# Designing an antibody interface for an archaeal Smr/MutS protein

The target is an archaeal Smr/MutS family protein, possibly a single domain of it.

Target sequence: MTQRPVIDVHGMTREEAVRTIRANLLAFYDMGFPEVHIIHGKGQGILRDTVRDLLRATTFVRKARSGRPNEGGSGVTVAVFS

The binder is an antibody Fv, numbered sequentially along each chain.

Starting heavy and light chains: VH: EVQLVESGGGLVKPGGSLKLSCTASGFTFSKYSMSWVRQTPEKRLEWVAFITARGSFTYYPDTVKGRFTISRDNAENTLYLQMSSLKSEDTAIYYCARVRFGEDYYWGLGTTLTVSS VL: DIQMTQSPSSLSASLGGRVTITCKASQDIFSSLAWYQHKPGKGPRLLIHYADTLQPGIPSRFSGSGSGRDYSFSISNLEPEDVATYYCLQDLQFGSFGAGTKLELK

The site is largely helical, running from target R14 to M31 and taking in T50, L54, A57 and the loop residues T59 and F60. Initially the heavy chain sits over target L26 and D30, and the light chain over V18, R19 and R22.

All structures and binding outcomes here come from a predictive model, not from measurement. Each trial is compared with the baseline, the best design so far.

## The loops around target R22

Trial 1 swaps D to S at position 91 and L to T at position 92 in light CDR-L3, and the design ranks worse. In the baseline, the light D91 backbone hydrogen bonds to target R22, and light L92 rests against that arginine. The variant has no reliable pose. Losing an acid near a positive charge could matter, but the swaps cannot be separated.

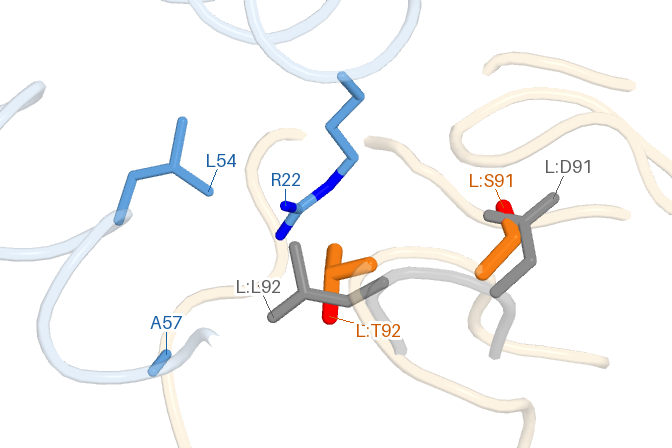
Light D to S at position 91 and L to T at position 92 near target R22, L54 and A57, with old side chains gray, new ones orange and target residues blue. Dashes in these pictures mark polar contacts in a single prediction; the text counts only contacts that most of the models share.

Trial 2, F to Y at position 101 in heavy CDR-H3, leaves the ranking about level. Phenylalanine only grazes target R22, whereas tyrosine packs against R22 and L26. Extra contact brings no clear predicted gain.

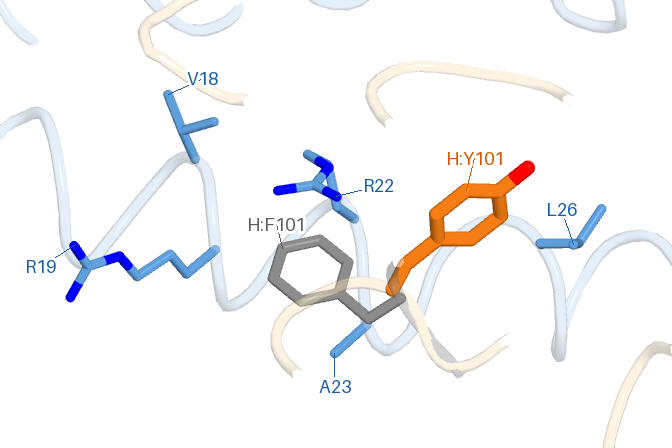
Heavy F to Y at position 101, with target R19, R22 and L26.

Trial 3 swaps S to Q at position 32 in light CDR-L1 and ranks much the same. Serine brushes target V18 and R22, while the longer glutamine settles against R22. The starting design remains the baseline.

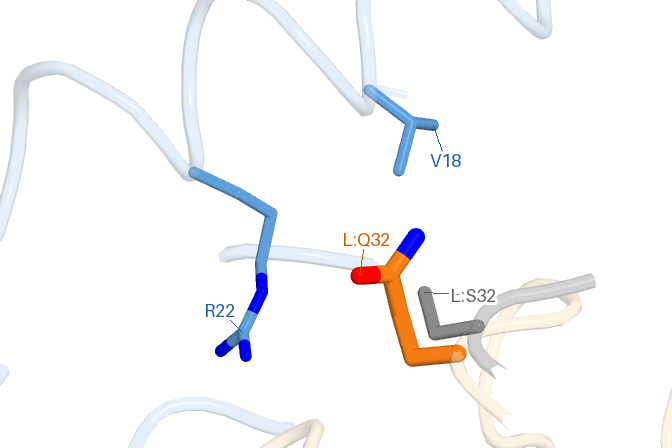
Light S to Q at position 32, with target V18 and R22.

## CDR-H2 and CDR-L1

Trial 4, A to Y at position 53 in heavy CDR-H2, is predicted to diminish binding sharply. The alanine backbone hydrogen bonds to target D30, and with tyrosine the model cannot place the antibody confidently. A large ring probably crowds a loop that must approach closely.

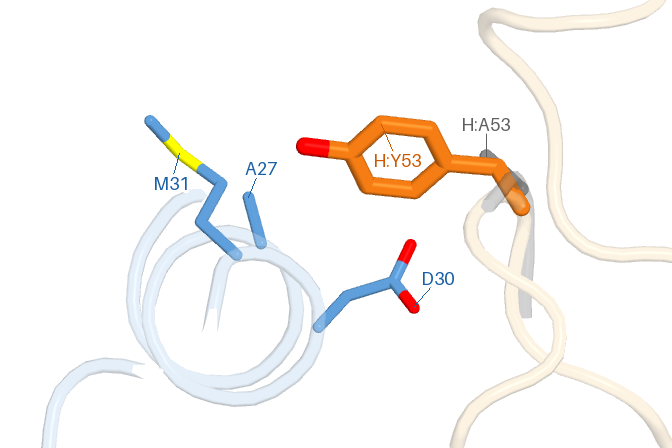
Heavy A to Y at position 53, laid onto the earlier pose beside target D30 and M31.

Trial 5 combines heavy S to K at position 56 and F to Y at position 57 with light F to Y at position 30 and S to Q at position 32. It ranks better, and all four swaps enter the baseline.

In CDR-H2, heavy K56 gives up serine's side-chain hydrogen bonds to target D30 but keeps the backbone bond and lies against Y29 and D30. Heavy Y57 retains the ring contacts with target Y29 and F60, adding L26 and a hydrogen bond to T59. Tyrosine suits such a mixed surface, offering both a ring and a hydroxyl.

In CDR-L1, light Y30 stays on target V18 but trades D53 and L54 for R14 and T50, while light Q32 packs against V18 and R19. Light Q93 loses its bonds to the backbone of target A57 and T59. The gain belongs to the combination.

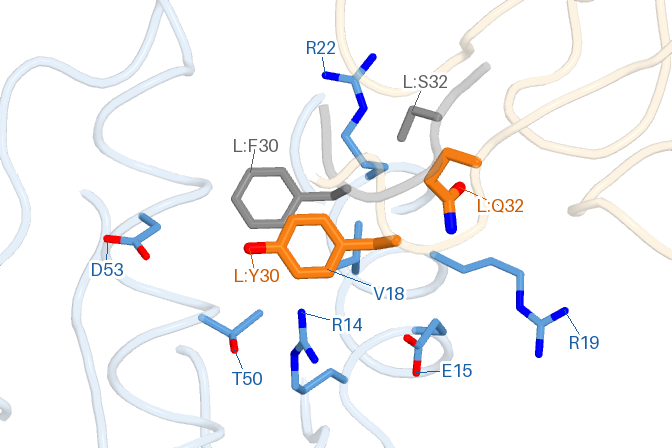
Light F to Y at position 30 and S to Q at position 32, with target R14, V18, R19 and T50.

Trial 6 makes heavy R to K at position 54, G to Y at position 55 and Y to H at position 57, plus light Q to D at position 32. It ranks far worse. Heavy R54 had contacted target D30 and M31, heavy G55 had skimmed D30, and heavy Y57 and light Q32 held the contacts just described. No dependable pose remains to identify a culprit.

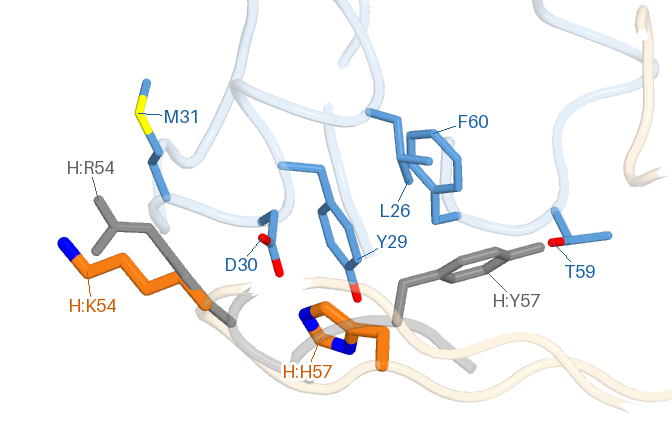
Heavy Y to H at position 57 and R to K at position 54, laid onto the earlier pose near target Y29, D30, M31 and F60.

Trial 7 swaps Q to E at light position 32, and predicted binding drops steeply. Glutamine lay against target V18 and R19, but glutamate yields no convincing pose. Their shapes are similar, so charge is the likely problem. Despite the neighboring arginines, an acid may be poorly accommodated beside target V18 or repelled by E15.

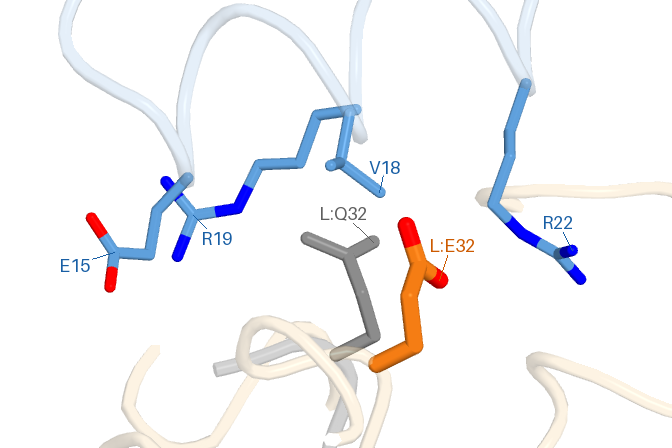
Light Q to E at position 32, with target E15, V18, R19 and R22.

With T to Y at heavy position 52 and S to H at light position 31, trial 8 ranks much worse. Heavy T52 touched target L26 and hydrogen bonded to D30, while light S31 hardly reached E15. The variant's pose is uncertain. Crowding at heavy 52 is plausible, though the histidine may contribute.

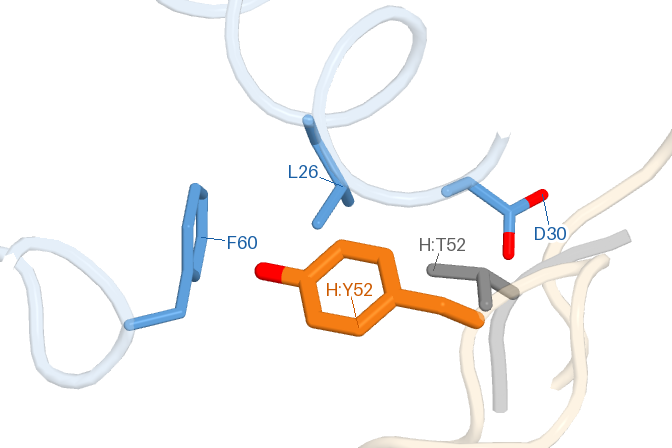
Heavy T to Y at position 52, laid onto the earlier pose near target L26, D30 and F60.

Trial 9 brings heavy R to F at position 54, G to R at position 55 and K to R at position 56, with light Q to R at position 93. The result ranks worse. Heavy F54 keeps target D30 but loses M31. Heavy R55 engages Y29 and D30, while heavy R56 nearly lets go of them. Light R93 moves closer against target A57. The contacts are mostly redistributed and do not clearly explain the decline.

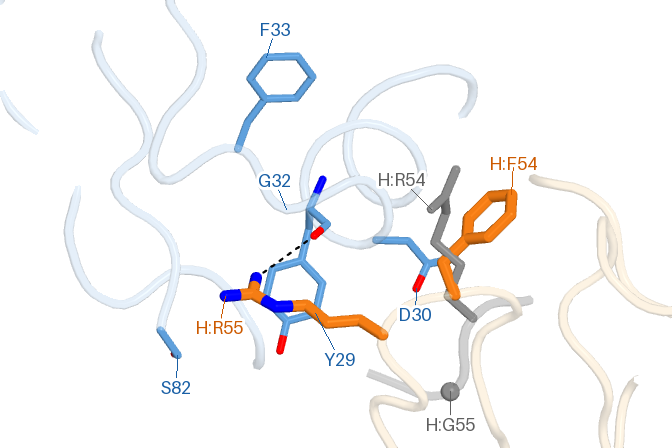
Heavy G to R at position 55 and R to F at position 54 near target Y29 and D30, with the old binder laid onto the new pose.

Trial 10 pairs F to Y at heavy position 101 with Q to E at light position 32 and ranks far worse. In this baseline, heavy F101 rests on target R22 and L26, and light Q32 on V18 and R19. The variant cannot be placed reliably. Glutamate is the likelier cause, since it did the same alone and the tyrosine was neutral earlier.

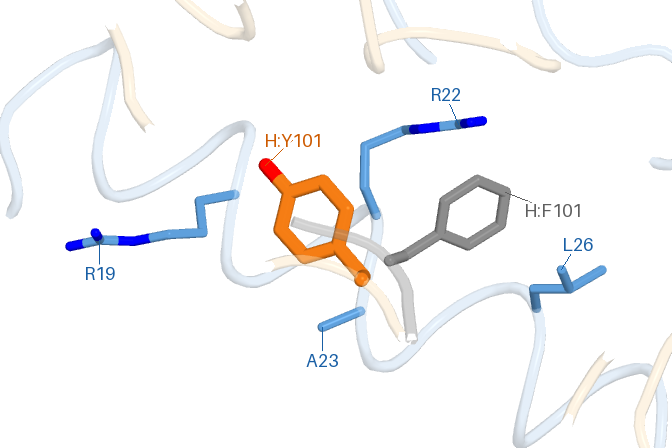
Heavy F to Y at position 101, laid onto the earlier pose near target R22 and L26.

Trial 11, heavy R to S at position 54 and G to D at position 55, is predicted to diminish binding. Heavy S54 adds a side-chain hydrogen bond to target D30 but loses arginine's packing on D30 and M31, and heavy D55 finds no stable partner. Heavy K56 and T52 also shed contacts, although light L92 gains packing on target R22. A more negative loop probably suits the acidic D30 poorly.

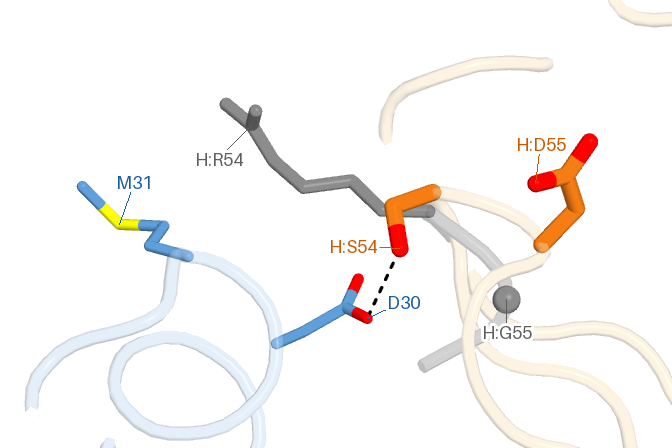
Heavy R to S at position 54 and G to D at position 55, with target D30 and M31.

## The surface from target R19 to D30

Trial 12 swaps V to L at position 99 in heavy CDR-H3, with essentially no change in rank. Neither side chain steadily reaches the target. Heavy F101 slips off target L26 at no evident cost.

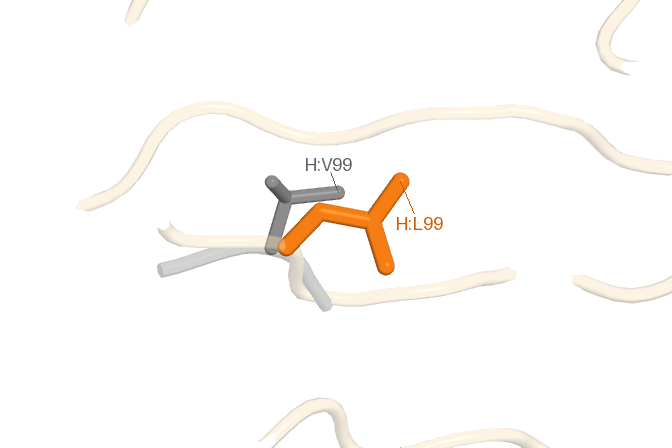
Heavy V to L at position 99, with no target residue close enough to draw.

Trial 13 joins heavy F to L at position 50 with light Y to R at position 50, L to T at position 92 and F to S at position 94. It ranks far worse, with no trustworthy pose. Heavy F50 had covered target L26, and light Y50 had lain against R19. Light L92 bonded to target R22 through its backbone, and light F94 grazed it. Putting arginine opposite R19 may cause repulsion, but no swap is isolated.

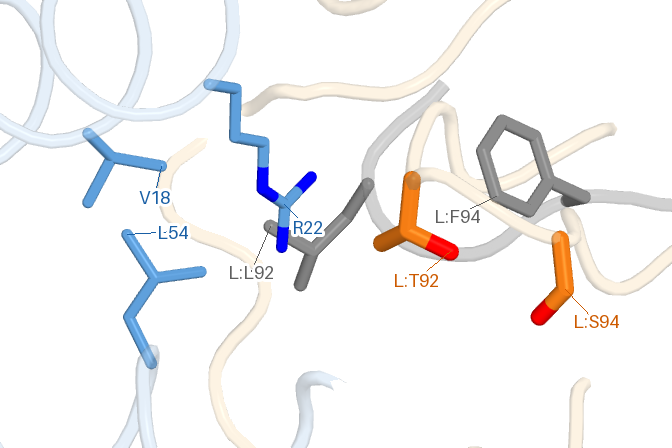
Light L to T at position 92 and F to S at position 94, with target V18, R22 and L54.

Trial 14, T to S at heavy position 52, is predicted to boost binding and becomes the baseline. Serine keeps threonine's packing on target L26 and D30 and its hydrogen bond to D30, while heavy F101 loses L26. These contacts do not explain the gain. Dropping a methyl group may ease a tight fit, consistent with the poor showing of the variant carrying tyrosine here.

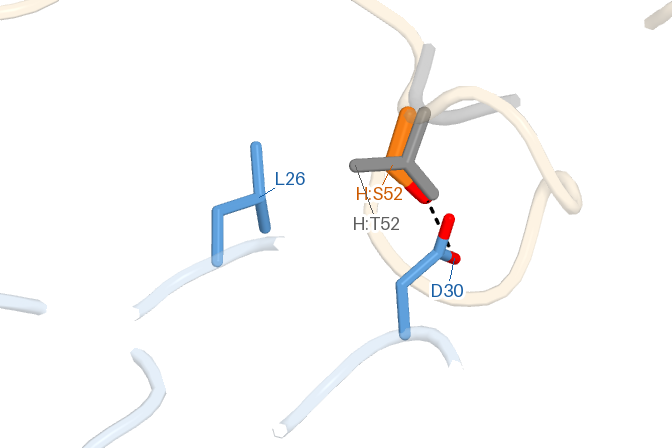
Heavy T to S at position 52, with target L26 and D30.

Trial 15 swaps F to L at heavy position 50 and D to S at light position 52. The pair ranks better and is carried forward. Heavy L50 gives up contact with target L26, and light 52, in CDR-L2, has no steady contact before or after. The gains appear in CDR-H3: heavy F101 returns to target L26, the heavy G102 backbone bonds to R19, and heavy E103 forms a salt bridge with R19. The effect seems indirect, and either swap could be responsible.

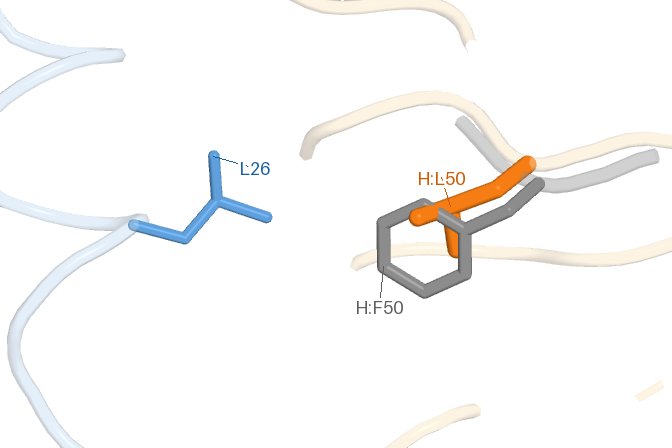
Heavy F to L at position 50, with target L26.

## CDR-L3 and the target arginines

Trial 16 makes D to S at light position 91 alone and ranks far worse. In this baseline, aspartate holds target R22 through a salt bridge and a backbone hydrogen bond, whereas serine scarcely reaches it. The CDR-H3 bonds to target R19 also vanish, as does light Y30's contact with E15. The charge pair appears to steady the wider interface.

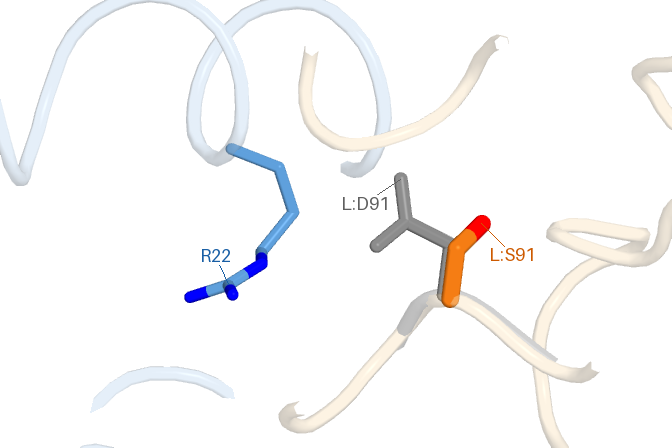
Light D to S at position 91, with target R22.

Trial 17 combines heavy S to T at position 33 and G to S at position 55 with light H to L at position 49 and L to F at position 92. The ranking holds roughly steady, so the baseline stays.

Heavy T33, in CDR-H1, closes onto target L26, while heavy 55 still only skims D30. Light F92 trades a backbone bond to target R22 for packing on V18, D53, L54 and A57, and light Y30 exchanges E15 for a bond to D53. However, light L49, in the framework, loses histidine's hydrogen bond to target R19, and CDR-H3 releases R19 too. Added packing may offset lost polar contacts.

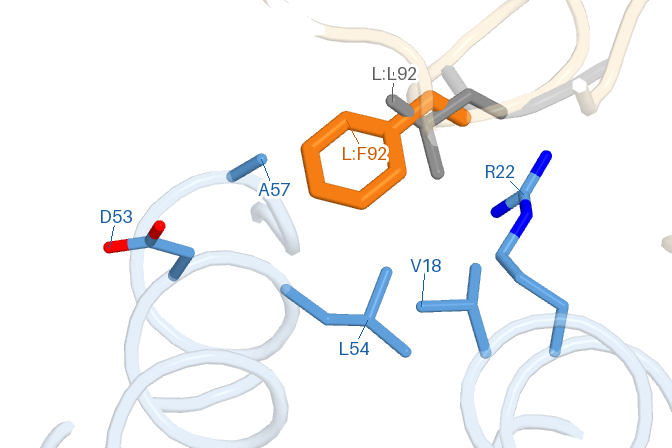
Light L to F at position 92, with target V18, R22, D53, L54 and A57.

Trial 18, D to F at light position 91, is predicted to diminish binding greatly. Phenylalanine cannot reproduce the salt bridge to target R22, and no credible pose emerges. With both small serine and bulky phenylalanine faring badly, the missing charge is the simplest explanation.

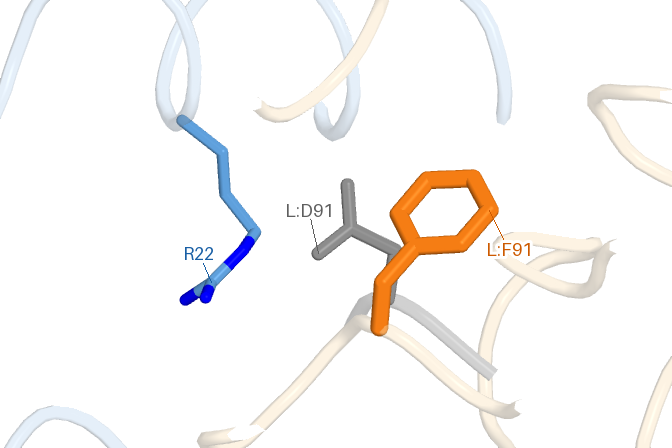
Light D to F at position 91, with target R22.

## The whole interface

The best design comes from trial 15 and includes the swaps from trials 5 and 14. It ranks far better than the start, and its predicted interface is moderately confident.

Final heavy and light chains: VH: EVQLVESGGGLVKPGGSLKLSCTASGFTFSKYSMSWVRQTPEKRLEWVALISARGKYTYYPDTVKGRFTISRDNAENTLYLQMSSLKSEDTAIYYCARVRFGEDYYWGLGTTLTVSS VL: DIQMTQSPSSLSASLGGRVTITCKASQDIYSQLAWYQHKPGKGPRLLIHYASTLQPGIPSRFSGSGSGRDYSFSISNLEPEDVATYYCLQDLQFGSFGAGTKLELK

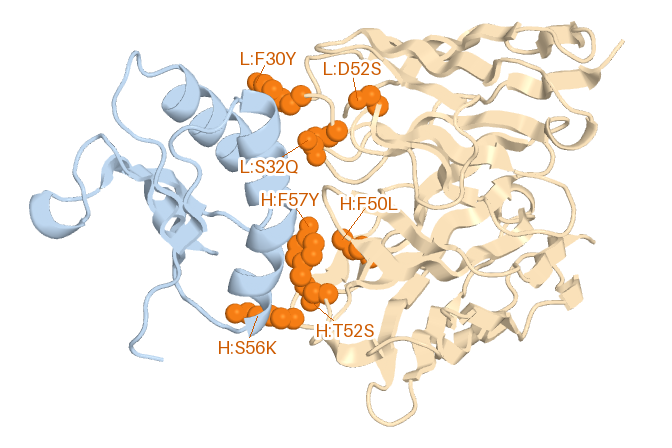
The final complex, with the target pale blue, the binder pale orange and side chains that differ from the start as orange spheres.

The predictions favor acids placed precisely against the target's arginines, above all light D91 opposite R22. Heavy E103 pairs with target R19 and light D28 with R14, though neither was varied. Light H49 and Y50 also engage R19.

Around target D30, they favor a closely fitting CDR-H2, with small serine at heavy 52, alanine at 53, and long basic side chains at 54 and 56. Aromatic rings cover the adjoining surfaces: heavy Y57 on target L26, Y29 and F60, heavy F101 on R22 and L26, and light Y30 around V18. Support for heavy K56, Y57 and L50, and for light Y30 and S52, comes only from combinations.

Light 32 is best kept neutral, and light 91 should keep its charge. The predictions also argue against bulk at heavy 53 and, less directly, against bulk at heavy 52 or an acid at heavy 55.